The target was a NADAR domain-containing protein from Alphaproteobacteria.

Target sequence: MAVSTIITEADLPLAASFEGFHPFIKGVFSQWHPTPFAIDGLSFHTAEQWMMFAKARLFADDQQADLILATPDPATQKRLGQRVQNFDQATWDASKINIVYAGNRAKFEQNEGAYRQLKSTSGLMLVEANPRDWIWGAGLAIDDPCLSQPQEWRGVNLLGRILTKVRSDLS

Starting nanobody (VHH), numbered sequentially along the chain: EVQLVESGGGLVQPGGSLTLSCAASGFTFSSYNLAWYRQAPGKKRELVAPITVGGSRYYMDSVKGRFTISRDNAKNSVYLQMNSLRAEDTAVYYCAALDVQRGSVSWGQGTLVTVSS

A model of the two together, with the target as the first chain:
């Protein structure tokens, strides 16, 4: 049995290692895109559903975990995750990279069409184009030419870096 | 080590003003994007106003026209001027420093702003 490795920020690729970038706001790279997958015998419709479920379980909120599993709608999944009881920001920040990595690894490993799209970006760092999210995204709109110039990014592109690592690990 | 220390929070009446300050040390301040975030009870931490290395500023819709972010690279400080305060502005306000090249985010401990009669 292989030993699981916990993924942290130190394991994620850096923009400085790349000469090309692949911006996205939608499609298979989005946490909200319908792409069914299973983890530990449970089925998820989106990476968002997994993330909110794992958050609820992290804080022992089994009632919210059940509600999140019961809905295919990512807007509702997110809203339910915002109501998780006993939430602690530091605990979430310490776990969120590994949680999002695990969900996306399962999603792309279990869906050949999504995997082919991910593989087609080889050599590029994925970049979430979101002007309002400077943690998960680059803090820039999809039409901003600065998305190809990481010295001009506003955000740290955590999701794009996680997806880039998933691509490398599945190759 | 990156250190961020917020100050200037307090109790203020609706319509009032406060200036938040964040003093930074342990890094090359001028190379970082800075931001103010806030977290109201029971809500997620949300981006209020960021300011880039180049000085570009952005605001969440609910504070636009009322809040102003600025930075003073000589003093290693970032500020949030908050005018026309409302009850919904009640939150703990956090300073954040983002090194986009290394992919790191550092947070201050926060300063409480309470807007109440």
């Amino acid at each position: 049995m292989a030993v699981s490795t916990i993924i942290t920020e130190a394991d994620l690729p850096l923009a400085a290692s790349f000469e090309g970038f692949h911006p996205f706001i939608k499609g298979v790279f989005s946490q909200w895109h319908p792409t069914p997958f299973a983890i530990d015998g449970l089925s998820f419709h989106t990476a968002e559903q997994w993330m909110m479920f794992a958050k609820a379980r992290l804080f022992a909120d089994d009632q919210q975990a059940d509600l999140i599993l019961a809905t295919p709608d990512p807007a509702t999944q997110k809203r339910l995750g915002q109501r998780v009881q006993n939430f602690d920001q530091a605990t979430w920040d310490a776990s969120k990279i590994n949680i999002v990595y695990a969900g996306n690894r399962a999603k792309f490993e279990q869906n050949e069409g999504a995997y082919r799209q991910l593989k087609s970006t080889s050599g590029l760092m994925l970049v979430e184009a979101n002007p309002r999210d400077w943690i998960w995204g680059a803090g820039l709109a999809i039409d901003d030419p600065c998305l190809s110039q990481p010295q001009e990014w506003r955000g740290v592109n955590l999701l794009g870096r996680i997806l880039t690592k998933v691509r490398s690990d599945l190759s | 080590e990156v250190q961020l220390v917020e100050s200037g929070g307090g109790l203020v009446q609706p319509g009032g003003s406060l200036t938040l300050s964040c003093a930074a040390s342990g890094f090359t301040f001028s190379s970082y994007n800075l931001a103010w975030y806030r977290q109201a009870p029971g809500k997620k931490r949300e981006l209020v106003a960021p300011i880039t290395v180049g000085g570009s500023r952005y605001y969440m819709d609910s504070v636009k026209g009322r809040f102003t972010i600025s930075r003073d690279n000589a003093k290693n400080s970032v500020y949030l001027q908050m005018n026309s305060l409302r009850a919904e502005d009640t939150a703990v306000y956090y300073c954040a420093a983002l090194d986009v090249q290394r992919g790191s985010v550092s947070w201050g401990q926060g300063t409480l702003v309470t807007v109440s009669s």

Every structure and binding effect described here was predicted by computation, not measured.

## Trial 1: V100F

The starting nanobody served as the template. In its CDR3 loop, V100 rested against target residues W153, R154 and G155, and V100F replaced it with phenylalanine. The swap was predicted to impair binding severely. The complex could no longer be modelled with confidence, perhaps because this target loop had room for a compact valine but not an aromatic ring. The template stayed unchanged.

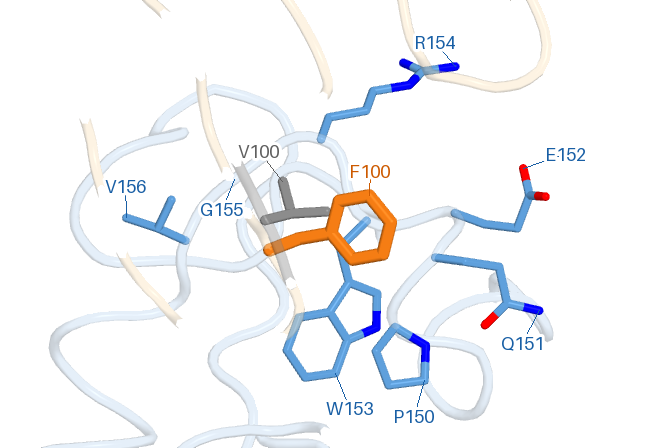
The V100F site, with the old side chain in gray, the new one in orange and target residues P150 to V156 in blue. The close-ups each come from a single predicted structure, whose polar contacts are dashed; only those that persist from model to model count as bonds in the text.

## Trial 2: Y58D

Y58D put aspartate in place of a CDR2 tyrosine that lay against the target's R154 and hydrogen-bonded to it. The result was a predicted gain, and the variant became the template. D58 only grazed R154, while binder S104 gained a backbone hydrogen bond to target E9. A negative charge may have suited this arginine-bearing surface, although the sparse contact left the reason uncertain.

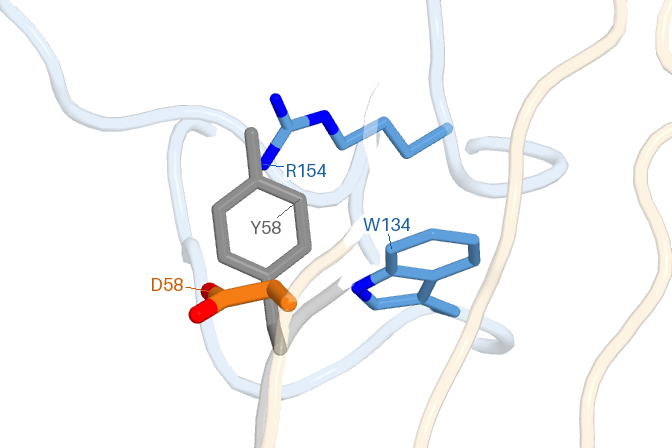
Y58D beside target residues W134 and R154.

## Trial 3: F29I

In CDR1, F29I exchanged a phenylalanine with no lasting target contact for isoleucine. Binding was predicted to improve, so the swap joined Y58D in the template. I29 made no lasting contact either, and the interface offered no explanation for the gain.

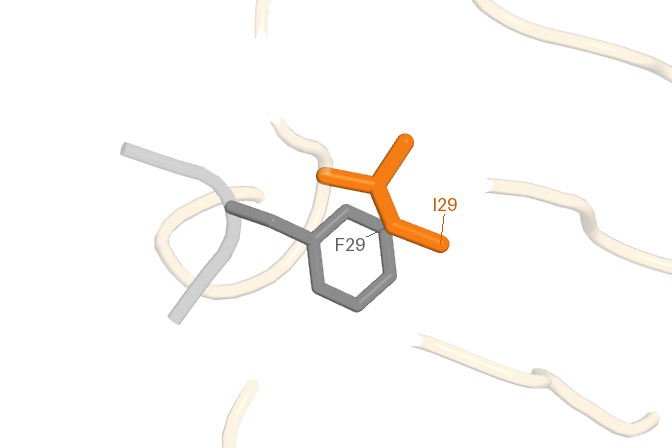
F29I, with no target residue close enough to draw.

## Trial 4: D99L

D99L replaced a CDR3 aspartate, which just brushed target V156, with hydrophobic leucine. A predicted loss followed, and D99 was retained. The leucine found no steady partner on the target. The aspartate may have mattered more to the shape of CDR3 than to direct contact.

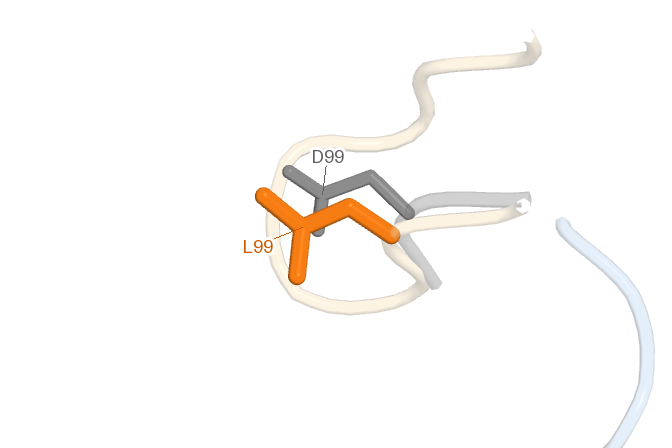
D99L, with no target residue within drawing range.

## Trial 5: V105I

V105I added one carbon to a CDR3 valine nestled against target I135 and V156. It was predicted to impair binding greatly and was dropped. I105 touched V156 but not I135. Binder N33 lost its hydrogen bond to the target's R154 backbone, and binder S104 its bond to target E9, although binder A35 and S56 gained contacts with target W134 and R154, respectively. These scattered changes suggested that the extra bulk had shifted the nanobody's seating.

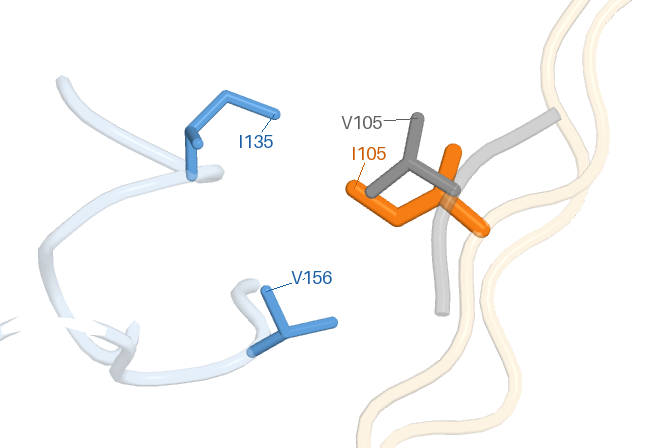
V105I with target residues I135 and V156.

## Trial 6: D99E

D99E lengthened the CDR3 aspartate lying at the edge of target V156 while preserving its charge. This swap was predicted to impair binding, leaving the template as it was. E99 made the same marginal contact, so the contacts did not explain the loss. Taken with D99L, the result suggested that aspartate's short geometry mattered and that charge alone was insufficient.

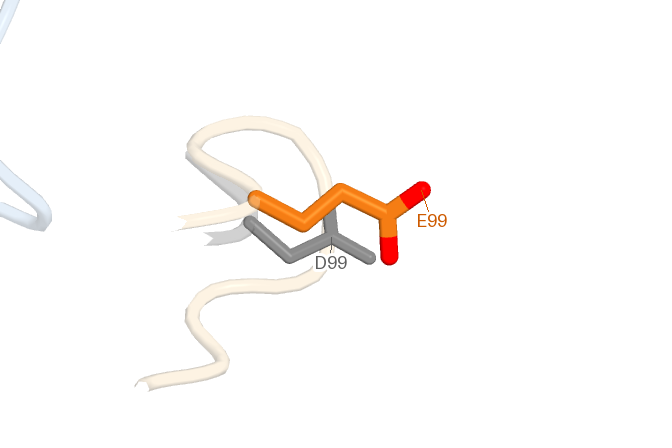
D99E, with no target residue near enough to show.

## Trial 7: V100F

V100F was tried on the template carrying F29I+Y58D, in which the CDR3 valine leaned on target W153. The predicted loss was again large, and valine stayed. No reliable binding arrangement emerged. The same outcome in two backgrounds pointed to a local limit on space.

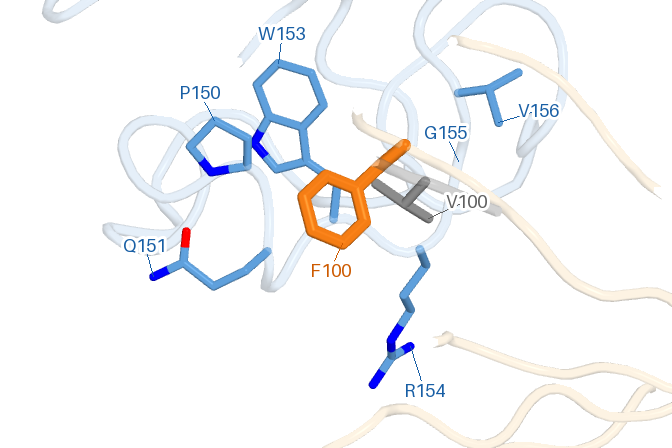
V100F among target residues including W153, R154 and G155.

## Trial 8: L98R

L98 in CDR3 sat against target W134 and V156, and L98R substituted a long, positively charged arginine. The swap brought a large predicted loss and was not kept. The nanobody could not be placed confidently on the target. Burying a charge against these largely nonpolar side chains would probably have been costly, as would fitting the added length.

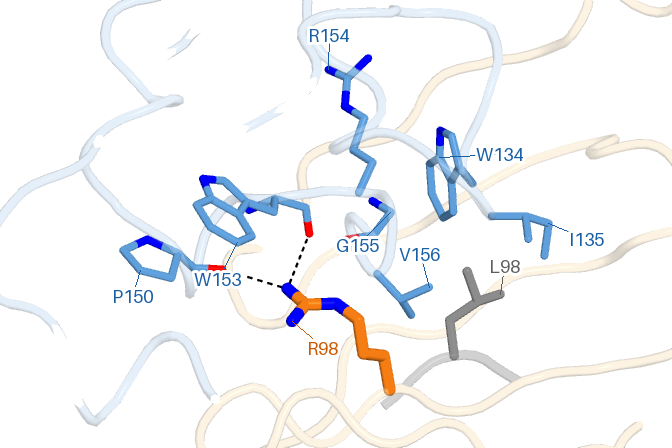
L98R with nearby target residues including W134, I135 and V156.

## Trial 9: G103W

G103W introduced tryptophan at a CDR3 glycine whose backbone hydrogen-bonded to target R161. It was predicted to impair binding sharply, so the template kept glycine. There was no dependable model of the new contacts. Glycine permits close approach and unusual backbone angles, and a bulky residue may have compromised either.

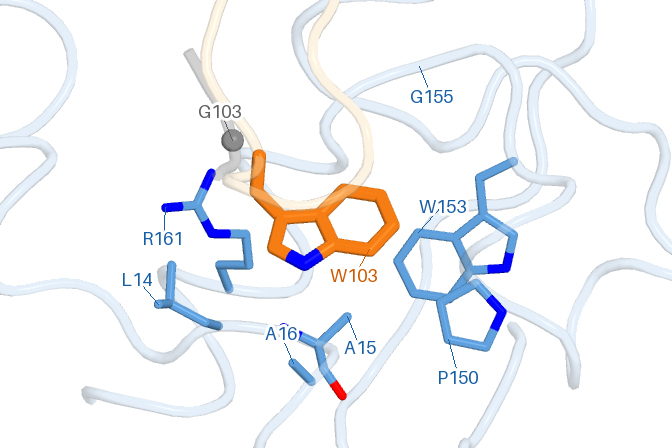
G103W with surrounding target residues including L14, W153 and R161.

## Trial 10: T52N

T52 in CDR2 lay against target W134 and R154, and T52N changed it to asparagine. The outcome was a large predicted loss, and the swap was set aside. N52 held neither contact. Both side chains are small and polar, but threonine's branched shape and methyl group probably fitted the tryptophan better.

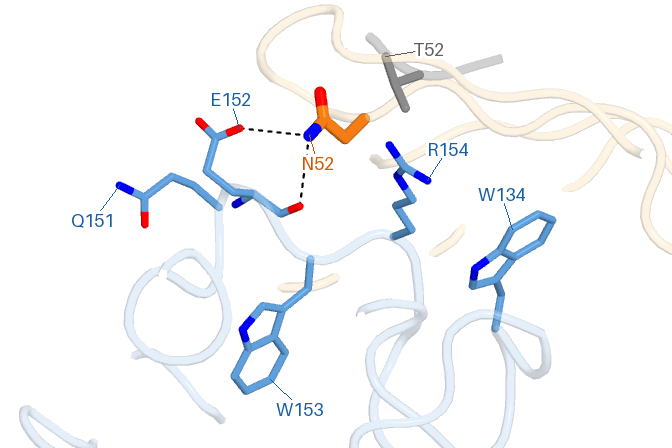
T52N near target residues including W134 and R154.

## Trial 11: P50L

P50L placed leucine where a CDR2 proline met target W134. This was predicted to impair binding heavily, and the template was unchanged. The variant gave no trustworthy bound structure. Proline's compact ring often fits well against aromatic side chains and also restrains the backbone, and leucine may have supplied neither benefit.

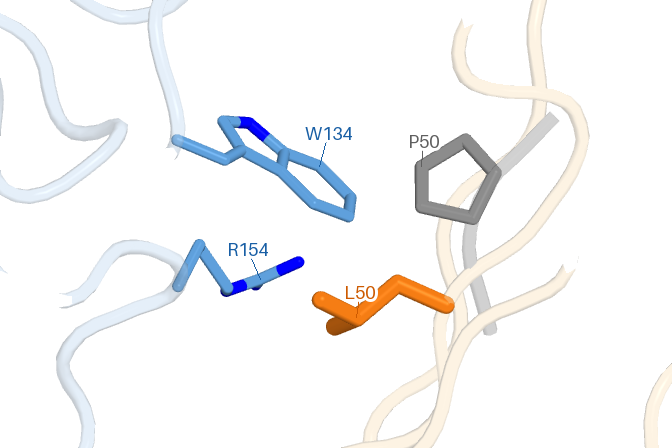
P50L with target residues W134 and R154.

## Trial 12: I51M

I51M exchanged a CDR2 isoleucine that had no persistent target contact for methionine. A predicted gain resulted, and the template now carried F29I+I51M+Y58D. M51 itself only skimmed target W134. However, binder L47 settled against target R132, and both L47 and binder D58 gained backbone hydrogen bonds to that arginine. The flexible, unbranched methionine may have let neighbouring parts of the nanobody sit closer.

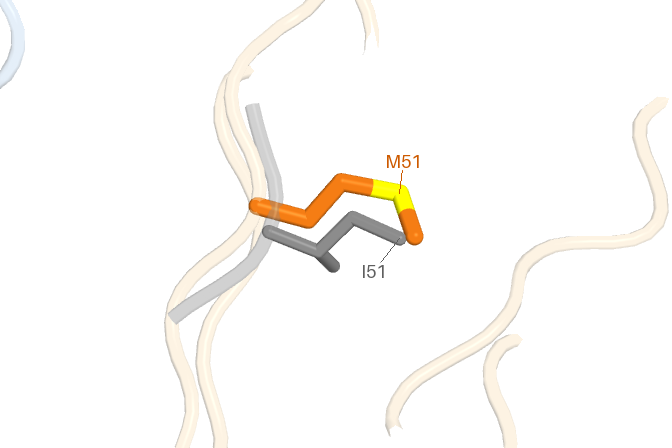
I51M, with no target residue close enough to include.

## Trial 13: T52E

T52E put a negatively charged glutamate in place of the CDR2 threonine touching target W134 and R154. The swap was predicted to impair binding and was not carried forward. E52 lay against R154 and formed a salt bridge with it, but lost W134. Binder R57 also met R154, adding a backbone hydrogen bond but bringing like charges together, and the template's salt bridge between binder D58 and target R132 disappeared. The new ion pair apparently did not repay these costs.

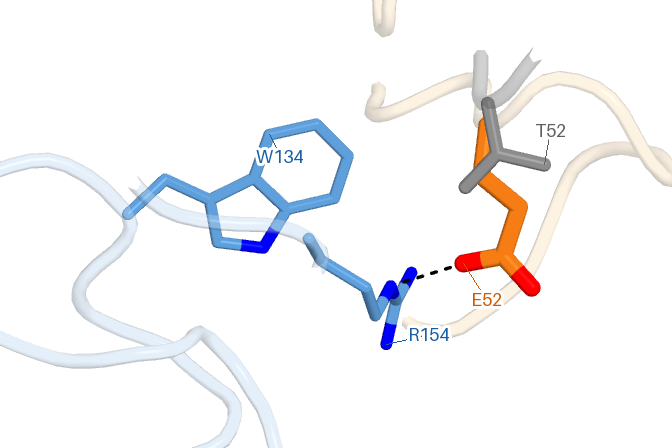
T52E alongside target residues W134 and R154.

## Trial 14: P50A

P50A reduced the CDR2 proline beside target W134 to alanine. The predicted loss was large, so proline remained. A50 still touched W134, but binder L47 lost its contacts with target R132, and binder D58 lost its backbone hydrogen bond there. Proline's rigidity therefore seemed to help position its neighbours.

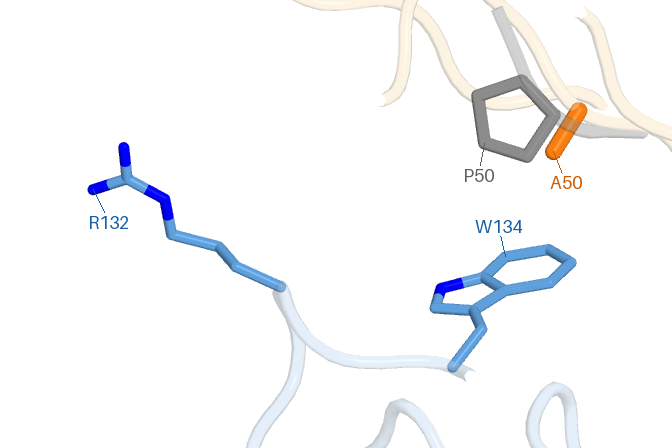
P50A with target residues R132 and W134.

## Trial 15: Q101Y

Q101Y replaced a CDR3 glutamine that made only glancing contact with target L14, P150 and Q151. It gave a predicted loss and was discarded. Y101 rested on target A16, and binder V100 regained contact with target R154 and G155. These added contacts did not account for the outcome.

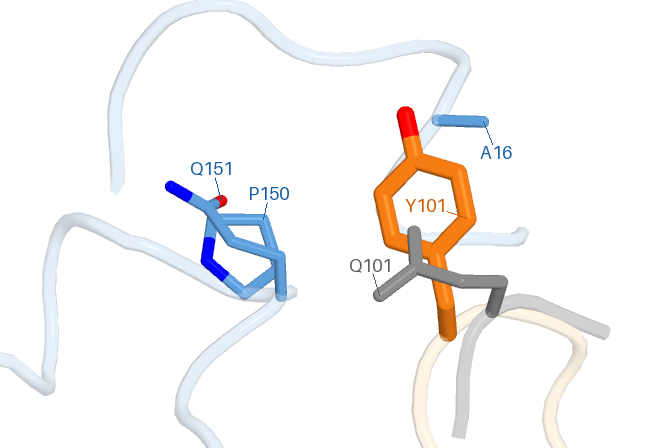
Q101Y with target residues A16, P150 and Q151.

## Trial 16: P50Y

P50Y substituted an aromatic tyrosine for the CDR2 proline resting on target W134. The change was predicted to impair binding severely, and the template stood. No convincing complex was obtained. With leucine, alanine and tyrosine all faring poorly, the position appeared to depend on proline's particular shape and backbone restraint.

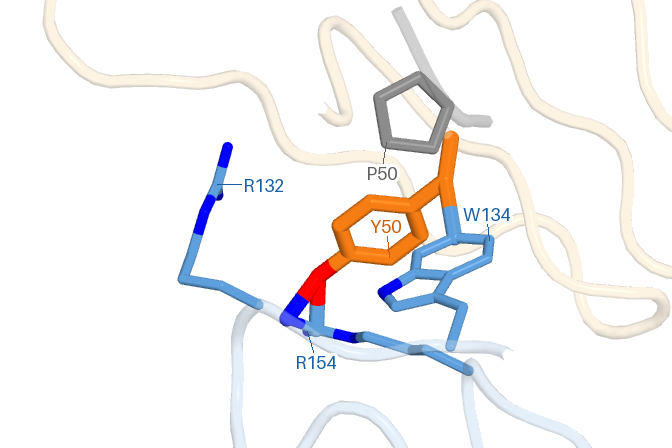
P50Y near target residues R132, W134 and R154.

## Trial 17: G103Y

G103Y installed tyrosine at the CDR3 glycine that bonded through its backbone to target R161. A large predicted loss kept it out of the template. Y103 preserved that bond, touched target L14, A15, W153, V156 and R161, and hydrogen-bonded to the A15 backbone. The contacts alone did not explain the loss. As with tryptophan, accommodating a large ring may have strained the loop.

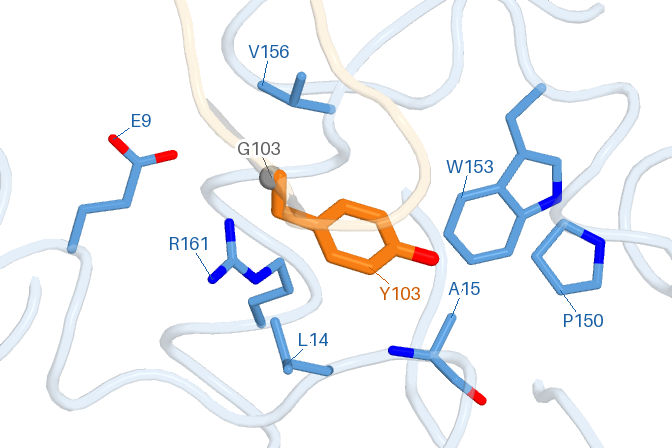
G103Y among target residues including L14, A15, W153, V156 and R161.

## The resulting design

The best design in the series was the template from trial 12, F29I+I51M+Y58D, which showed a large predicted gain over the starting nanobody.

Final sequence: EVQLVESGGGLVQPGGSLTLSCAASGFTISSYNLAWYRQAPGKKRELVAPMTVGGSRDYMDSVKGRFTISRDNAKNSVYLQMNSLRAEDTAVYYCAALDVQRGSVSWGQGTLVTVSS

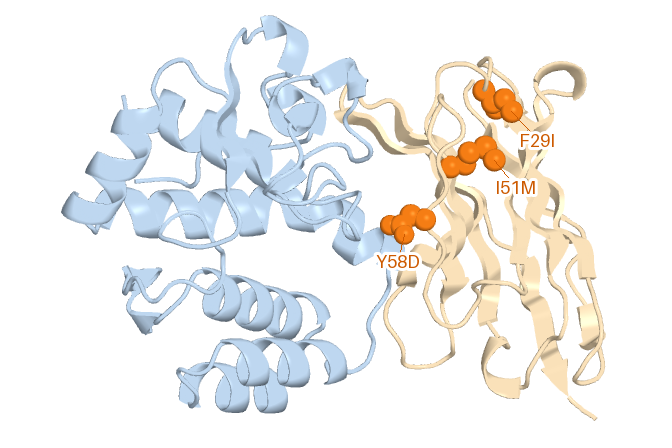
The whole final complex, with the target in pale blue, the binder in pale orange and the side chains that differ from the start as orange spheres.

## What the predictions favored

The predictions favored compact, mostly nonpolar side chains against the target loops around W134 and W153. Binder L47, P50, T52 and L98 gathered around target W134. Binder V100 met target W153, while binder L98, V105 and W107 covered target I135 and V156. Shape appeared to matter as much as hydrophobicity: proline at 50, threonine at 52, leucine at 98 and valine at 100 and 105 outranked every replacement tried.

The modelled polar contacts relied heavily on backbone atoms. Binder N33 hydrogen-bonded to the target backbone at W153 and R154, and the backbones of binder G103 and S104 bonded to target R161 and E9, respectively. Target R132 engaged the backbones of binder L47 and D58 and formed a salt bridge with D58, consistent with the preference for aspartate over tyrosine there. At binder positions with little direct contact, the predictions favored I29, M51, D99 and Q101.

The swaps to avoid were those that added bulk at binder positions 100, 103 or 105, put arginine at 98, or removed P50 or T52. An extra salt bridge or a broader contact did not by itself bring a predicted gain, so each swap had to be judged across the whole interface.